Fitting a nanobody to a zinc finger domain protein

This site on a zinc finger domain containing protein poses a problem of mixed chemistry. Oily side chains lie beside charged ones and exposed backbone, so a binder must cover nonpolar surface without stranding polar groups. All structures and outcomes here are computational predictions, judged at the interface, and none is measured.

The target sequence is: MSNSSQSHSEAPSPAGSERPATDARPAKPPRIRVSKDGPYLVSGSVPLSKKTIGTNAKRESVAWLEDGPIEAPATYALCRCGHSATKPFCDGSHTRLGFDGSETADRAEYITRAQLYPGSAMSLSDDETLCAFARFCDPHGQIWSQPPATDDPSRAQQFVAQANACPGGRLVAWDNRTGKPIETHHDPEISVIEDPAEGVSGPLWVQGGITVEAGDGFVYERRNRVALCRCGQSQNKPFCDGTHASIGFKDGL

The starting nanobody is: QVQLQESGGGLVQAGGSLRLSCAASGSDFIIYAVDWDRQAPGKQRELVATIYFNGKAKYADSVKGRFTISRDNAKNTVYLQMNSLKPEDTAVYYCNALVSLTNGKKERYWGQGTQVTVSS

Folding the sequences together gives this model.
């Protein structure tokens, strides 16, 4: 039995709006569940891709380079322990190695933890515990120097772009008048990060407000940008804390 | 330097409403959070409500559903809308603001207090 609506605005459908004709149920919402001492369990047909941190001649991080999609089914398991032989996907190594995936991240909402740096039109918030060591904060005299100039529209645009490049959501730009965050819109996506300037592979970059659920069922604050540890060694699990860089994590180079 | 000016207190009958205001003035700061506290005669000061920069609010159980804290960032002003007032709400109400300075340091400032009296 078909209940097709006769809505006739027949612009081409956006990518991802088509479902199998035999599946009448709504598509499952994007979700990441942190399994106890195990992988990230991803559901809801979340696209997976590879992205590289691009640097300028001074080795400052200035761009995200698209390296293309990684084939993934509607549900998949991503390595969290750092030792899968089939990275980025789980292969069971976490069990063999006795991976301690204990989640230690603060469960309070971001705004209650962050330090706020006021500017002329915009402010910067900063929760250092979420630093993924991507270093997009370095250009332009470092991002913390930018808020005072944000009454200039071109400086404000630069500041917003710089804050939004941070993959961990450590840094947020805010409109002083409204108190609202100024976030780049992202569709749901997960990317594995490569960082050639540091000679390492990076965390999982989670974009687009994907639900992240702890192993005990707690739902972490829904955020537009999240960096999840995949090196296995973060002290702020499940979130990246930059440890991948200090331990030289590589996903099979 | 930051200065706080409270207003909106007064006498009201039980079941009535009041709106308190806390206006901040000064330069080179932003209000990170505002607490409304209250102190009844002979009692300890208690937290009533908190609002953060982004509008996230928290309430004491004794006022949930009756009080609403809000902020107008353009005016640097925080409001406490108090509905369905009870004699037990009689107290001096204090705003206190946790401000962020340009170097990121937080400092707390207190208002002088405004009397709210709820008659039965």

Numbering is sequential along each chain, with no antibody scheme. At the start, the binder's CDR1 loop meets the target around L116, CDR2 spans target E109, I111, T112 and W174, and CDR3 runs past target A114 to P118. Every substitution is in the binder, and each mutant is built on and compared with the best design so far.

How is predicted binding affected by Y32T? Negatively. In CDR1, Y32 hydrogen-bonds to the backbone of target I111 and T112 and rests against L116. Threonine only grazes L116, and binder K106 also loses its bond to target A114. The shorter side chain probably cannot reach the backbone, and tyrosine stays.

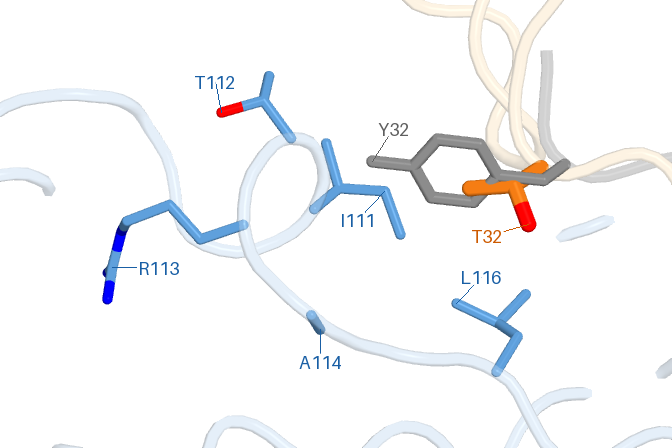
Y32T near target I111, T112, A114 and L116, with the old side chain gray, the new one orange and target residues blue. Each close-up shows one of several predicted models, with close polar atoms joined by dashes; some don't hold up in repeat predictions, and the text doesn't count them.

Is N54R+S100G+G104S good or bad news for binding? Bad: predicted binding falls sharply. N54 lies against target I111 and W174, S100 against L116, and the backbone of G104 hydrogen-bonds to Q115. The mutant has no reliable placement on the target, and the three substitutions cannot be judged separately.

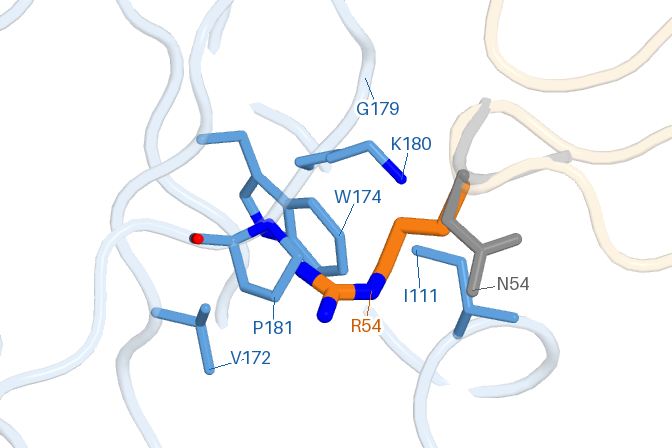
N54R, overlaid on the earlier design's pose, near target I111, W174 and G179.

With L101F+N103G+K106R, would the binder hold on more firmly? Yes, in the model. These CDR3 positions end up only brushing target P118, Y117 and A114, respectively, and position 106 loses its hydrogen bond. However, binder Y32 swaps its bond to target T112 for one to A114 and gains packing against I111, while binder S100 adds P118 and binder F53 leaves L116. The benefit may come from this resettling of neighbors. All three substitutions carry forward.

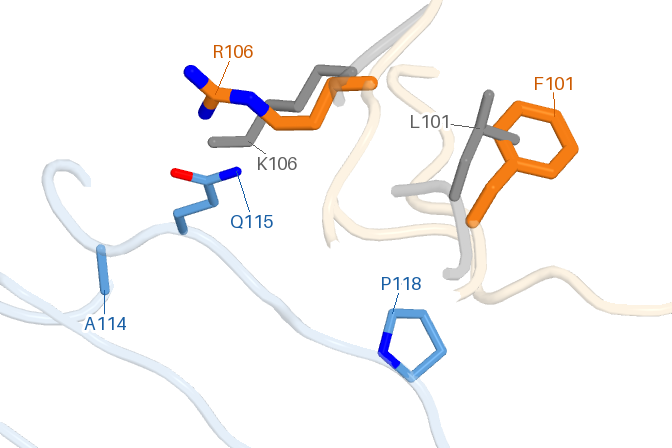
K106R and L101F near target A114, Q115 and P118.

Would Y52F+F53A+T102A make a stronger or a weaker candidate? Far weaker, by prediction, with no dependable bound arrangement. In CDR2, Y52 covers target I111 and T112, and F53 covers W174, N176 and G179, while T102 is peripheral. Losing the F53 ring plausibly costs packing, but the missing Y52 hydroxyl could matter too.

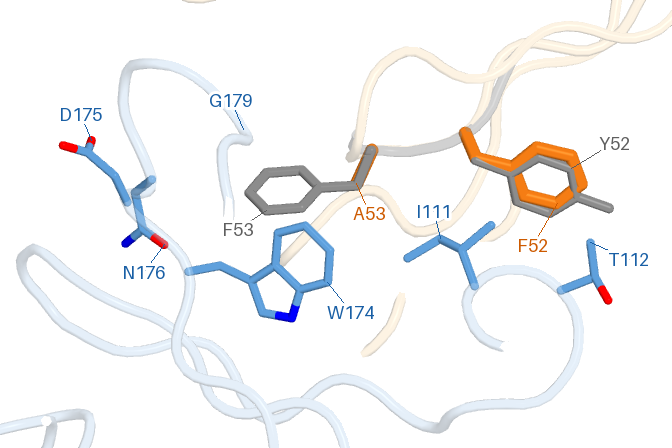
F53A and Y52F, overlaid on the earlier design's pose, near target I111, T112 and W174.

Does R106I make a better binder? No, a much worse one is predicted. R106 merely skims target A114, isoleucine makes no lasting contact, and binder F53 regains target L116. These small shifts do not explain the drop. Perhaps this position suits a long, charged side chain such as lysine or arginine.

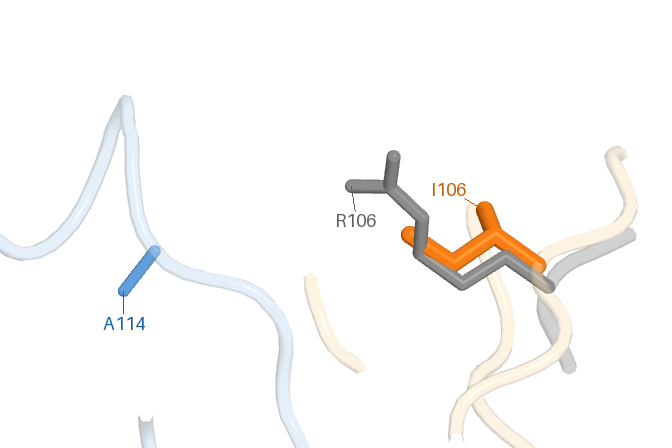
R106I beside target A114.

What does Y52T+F53W+G104P do to modelled binding? It lowers it greatly, and the complex becomes uncertain. Threonine offers target I111 and T112 less surface, tryptophan needs more room beside target W174, and proline removes the backbone NH at the position that bonds to Q115. Any of these could be responsible.

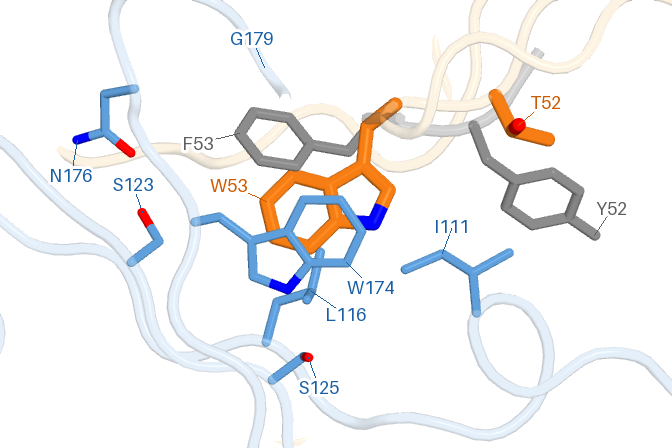
F53W and Y52T near target I111, L116 and W174.

Is Y32R+N54Q+G104D welcome or unwelcome news? Very unwelcome for predicted binding, with no trustworthy fit. Arginine brings charge to where Y32 meets oily target I111 and L116, glutamine lengthens the side chain by W174, and aspartate replaces the glycine at Q115. Their separate costs are unknown.

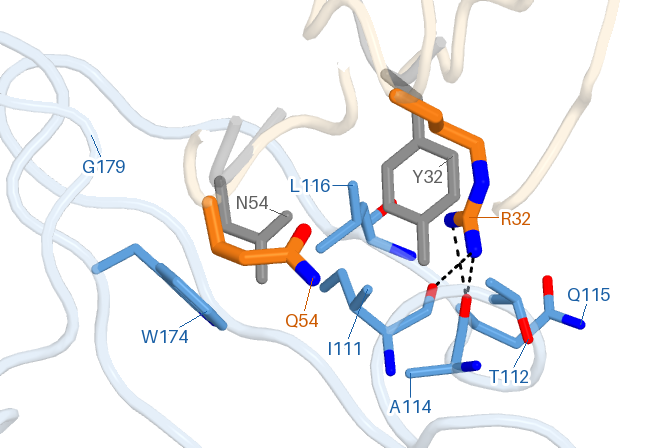
Y32R and N54Q near target I111, L116 and W174.

Had the binder carried S100F+F101L+G104N, would its grip be firmer? No, much looser, the model suggests, and its position is unclear. Position 101 returns to its original leucine. A ring replacing the small S100 may crowd target L116 and P118, and asparagine may disturb the backbone bond to Q115.

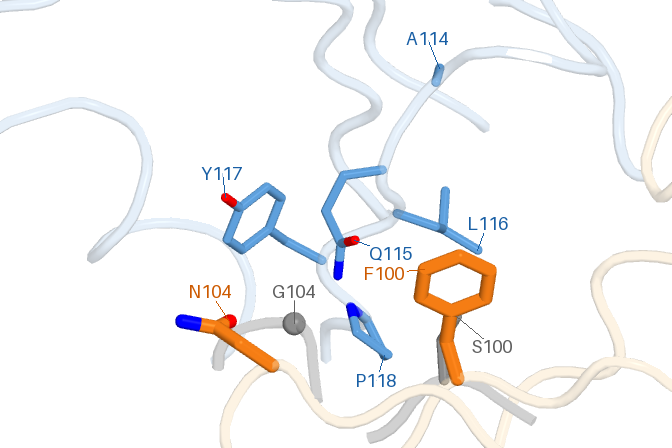
S100F and G104N near target Q115, L116 and P118.

Would I30V+T102G+G104A be a stronger or a weaker prospect? Far weaker in the computation, which finds no convincing complex. Valine trims the I30 side chain that touches target L116, P118 and N176, and glycine probably loosens CDR3 near P118. Alanine adds only a methyl at 104, though even that restricts the shapes a backbone can adopt.

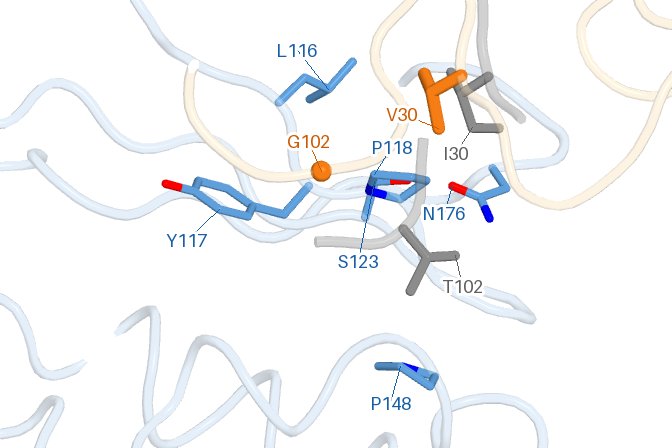
I30V and T102G near target L116, P118 and N176.

Does Y32Q improve the binder? No, it is predicted to be about the same. Glutamine keeps the hydrogen bond to the backbone of target A114 and the packing against L116. It gives up I111, while binder F53 picks up L116. Together with the threonine result, this suggests that polar reach matters more here than a ring. Tyrosine is retained.

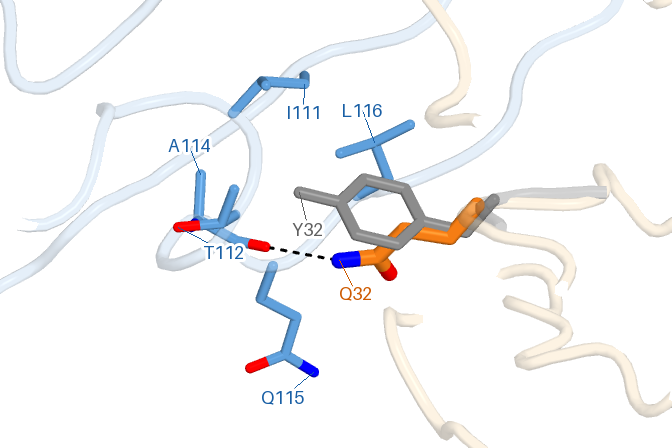
Y32Q near target I111, A114 and L116.

How does computed binding respond to I30G+F53L+S100R? Very negatively, with no settled placement. Glycine removes a side chain from target L116 and P118, arginine brings bulk and charge to that same nonpolar patch, and leucine replaces the ring beside W174. Each is a plausible cause.

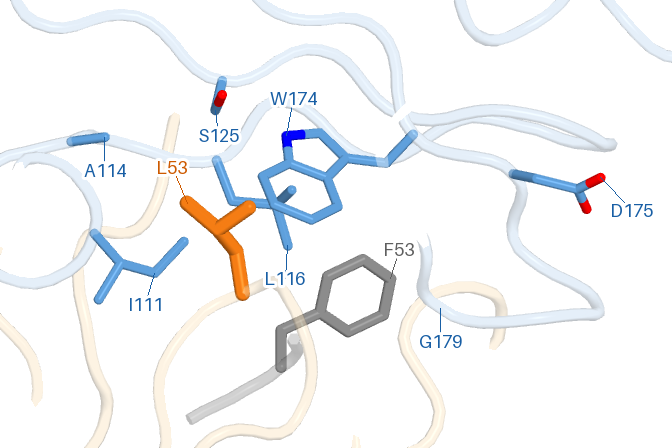
F53L near target L116, W174 and G179.

Is N54V+K58E+G103A good or bad news? Bad: expected binding drops steeply, and the fit is unresolved. Valine looks suited to target I111 and W174, but branches close to the backbone and may strain CDR2. K58E reverses a charge at the rim near target T112, and G103A may stiffen CDR3 near Y117. None is tested alone.

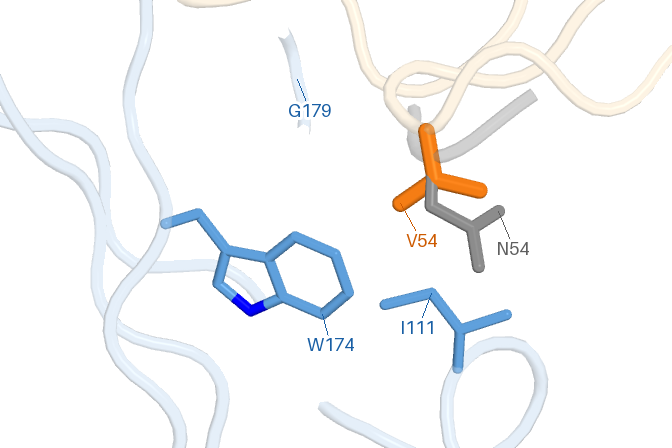
N54V near target I111, W174 and G179.

Given R108K, would the binder hold the target more tightly? Yes, according to the prediction. This CDR3 position keeps its positive charge, and neither side chain touches the target consistently, so the contacts do not explain the gain. Lysine carries forward.

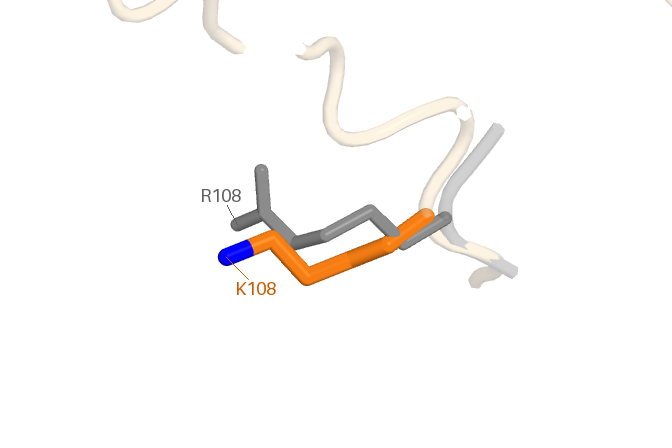
R108K, with no target residue close enough to be drawn.

Would V34L+T102P+K105R give a stronger or a weaker candidate? Stronger, the model indicates. Positions 34 and 105 make no regular target contact, proline skims target P118 as threonine did, and binder I30 loses N176. Proline might steady CDR3 and leucine might fill out the nanobody's interior, but the contacts give no clear reason. All three are kept.

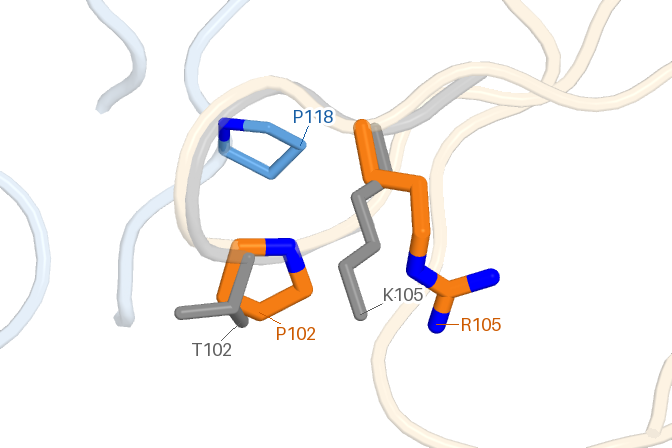
T102P and K105R, with target P118.

Does Y52S+F53L+S100D make a better binder? No, a far worse one by prediction, with no credible docking. Both CDR2 rings disappear from the surface running from target I111 to W174, and aspartate sets a charge against nonpolar L116 and P118. The causes remain entangled.

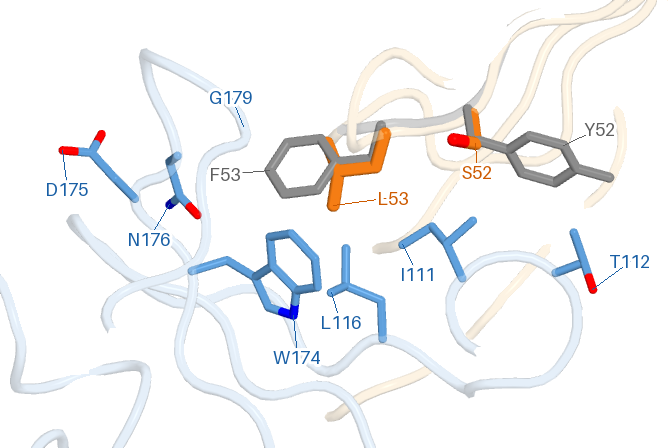
F53L and Y52S, overlaid on the earlier design's pose, near target I111, T112 and W174.

How does Y32M+Y52H+G104K affect predicted binding? It weakens it severely and leaves the binder's location in doubt. Methionine cannot donate the side-chain hydrogen bonds that Y32 offers the target backbone, histidine is a smaller, more polar cover for I111, and lysine replaces the glycine at Q115. No single culprit emerges.

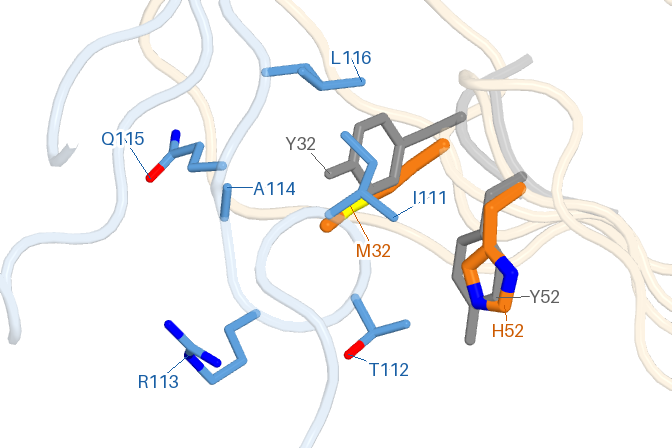
Y32M and Y52H near target I111, T112, A114 and L116.

Is Y52S by itself good or bad news? Bad: predicted binding falls a long way, and no reliable complex forms. This isolates position 52, where serine is probably too small to replace the ring against target I111 and T112. The same substitution could account for the loss with Y52S+F53L+S100D.

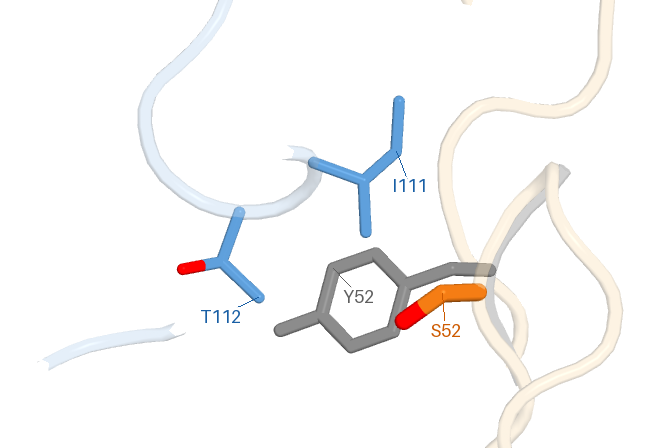
Y52S near target I111 and T112.

The best design overall carries V34L+L101F+T102P+N103G+K105R+K106R+R108K. It is predicted to bind far better than the start, with a confidently modelled interface.

Its sequence is: QVQLQESGGGLVQAGGSLRLSCAASGSDFIIYALDWDRQAPGKQRELVATIYFNGKAKYADSVKGRFTISRDNAKNTVYLQMNSLKPEDTAVYYCNALVSFPGGRREKYWGQGTQVTVSS

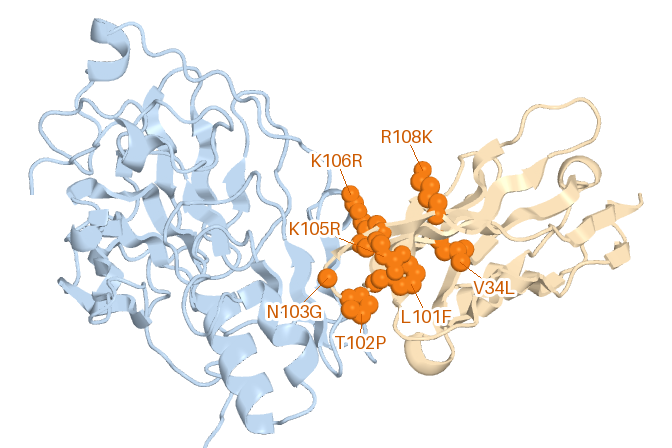
The final complex, with the target pale blue, the binder pale orange and side chains that differ from the start as orange spheres.

For this target, the predictions favor tyrosine at binder position 52, against target I111 and T112, and a polar side chain at 32 long enough to reach the target backbone, either tyrosine or glutamine. Binder I30 and the small S100 cover target L116 and P118, F53 and N54 flank target W174, and G104 bonds through its backbone to target Q115. Keeping these five is favored, although their replacements are only tested in combinations. Binder K56, never varied, forms a salt bridge with target E109.

The predictions argue against threonine at 32, serine at 52 and isoleucine at 106, and less certainly against charge or bulk at 100 and any side chain at 104. The modelled gains come from preserving the central contacting residues and adjusting those at the edge of the interface or away from it, mostly in CDR3.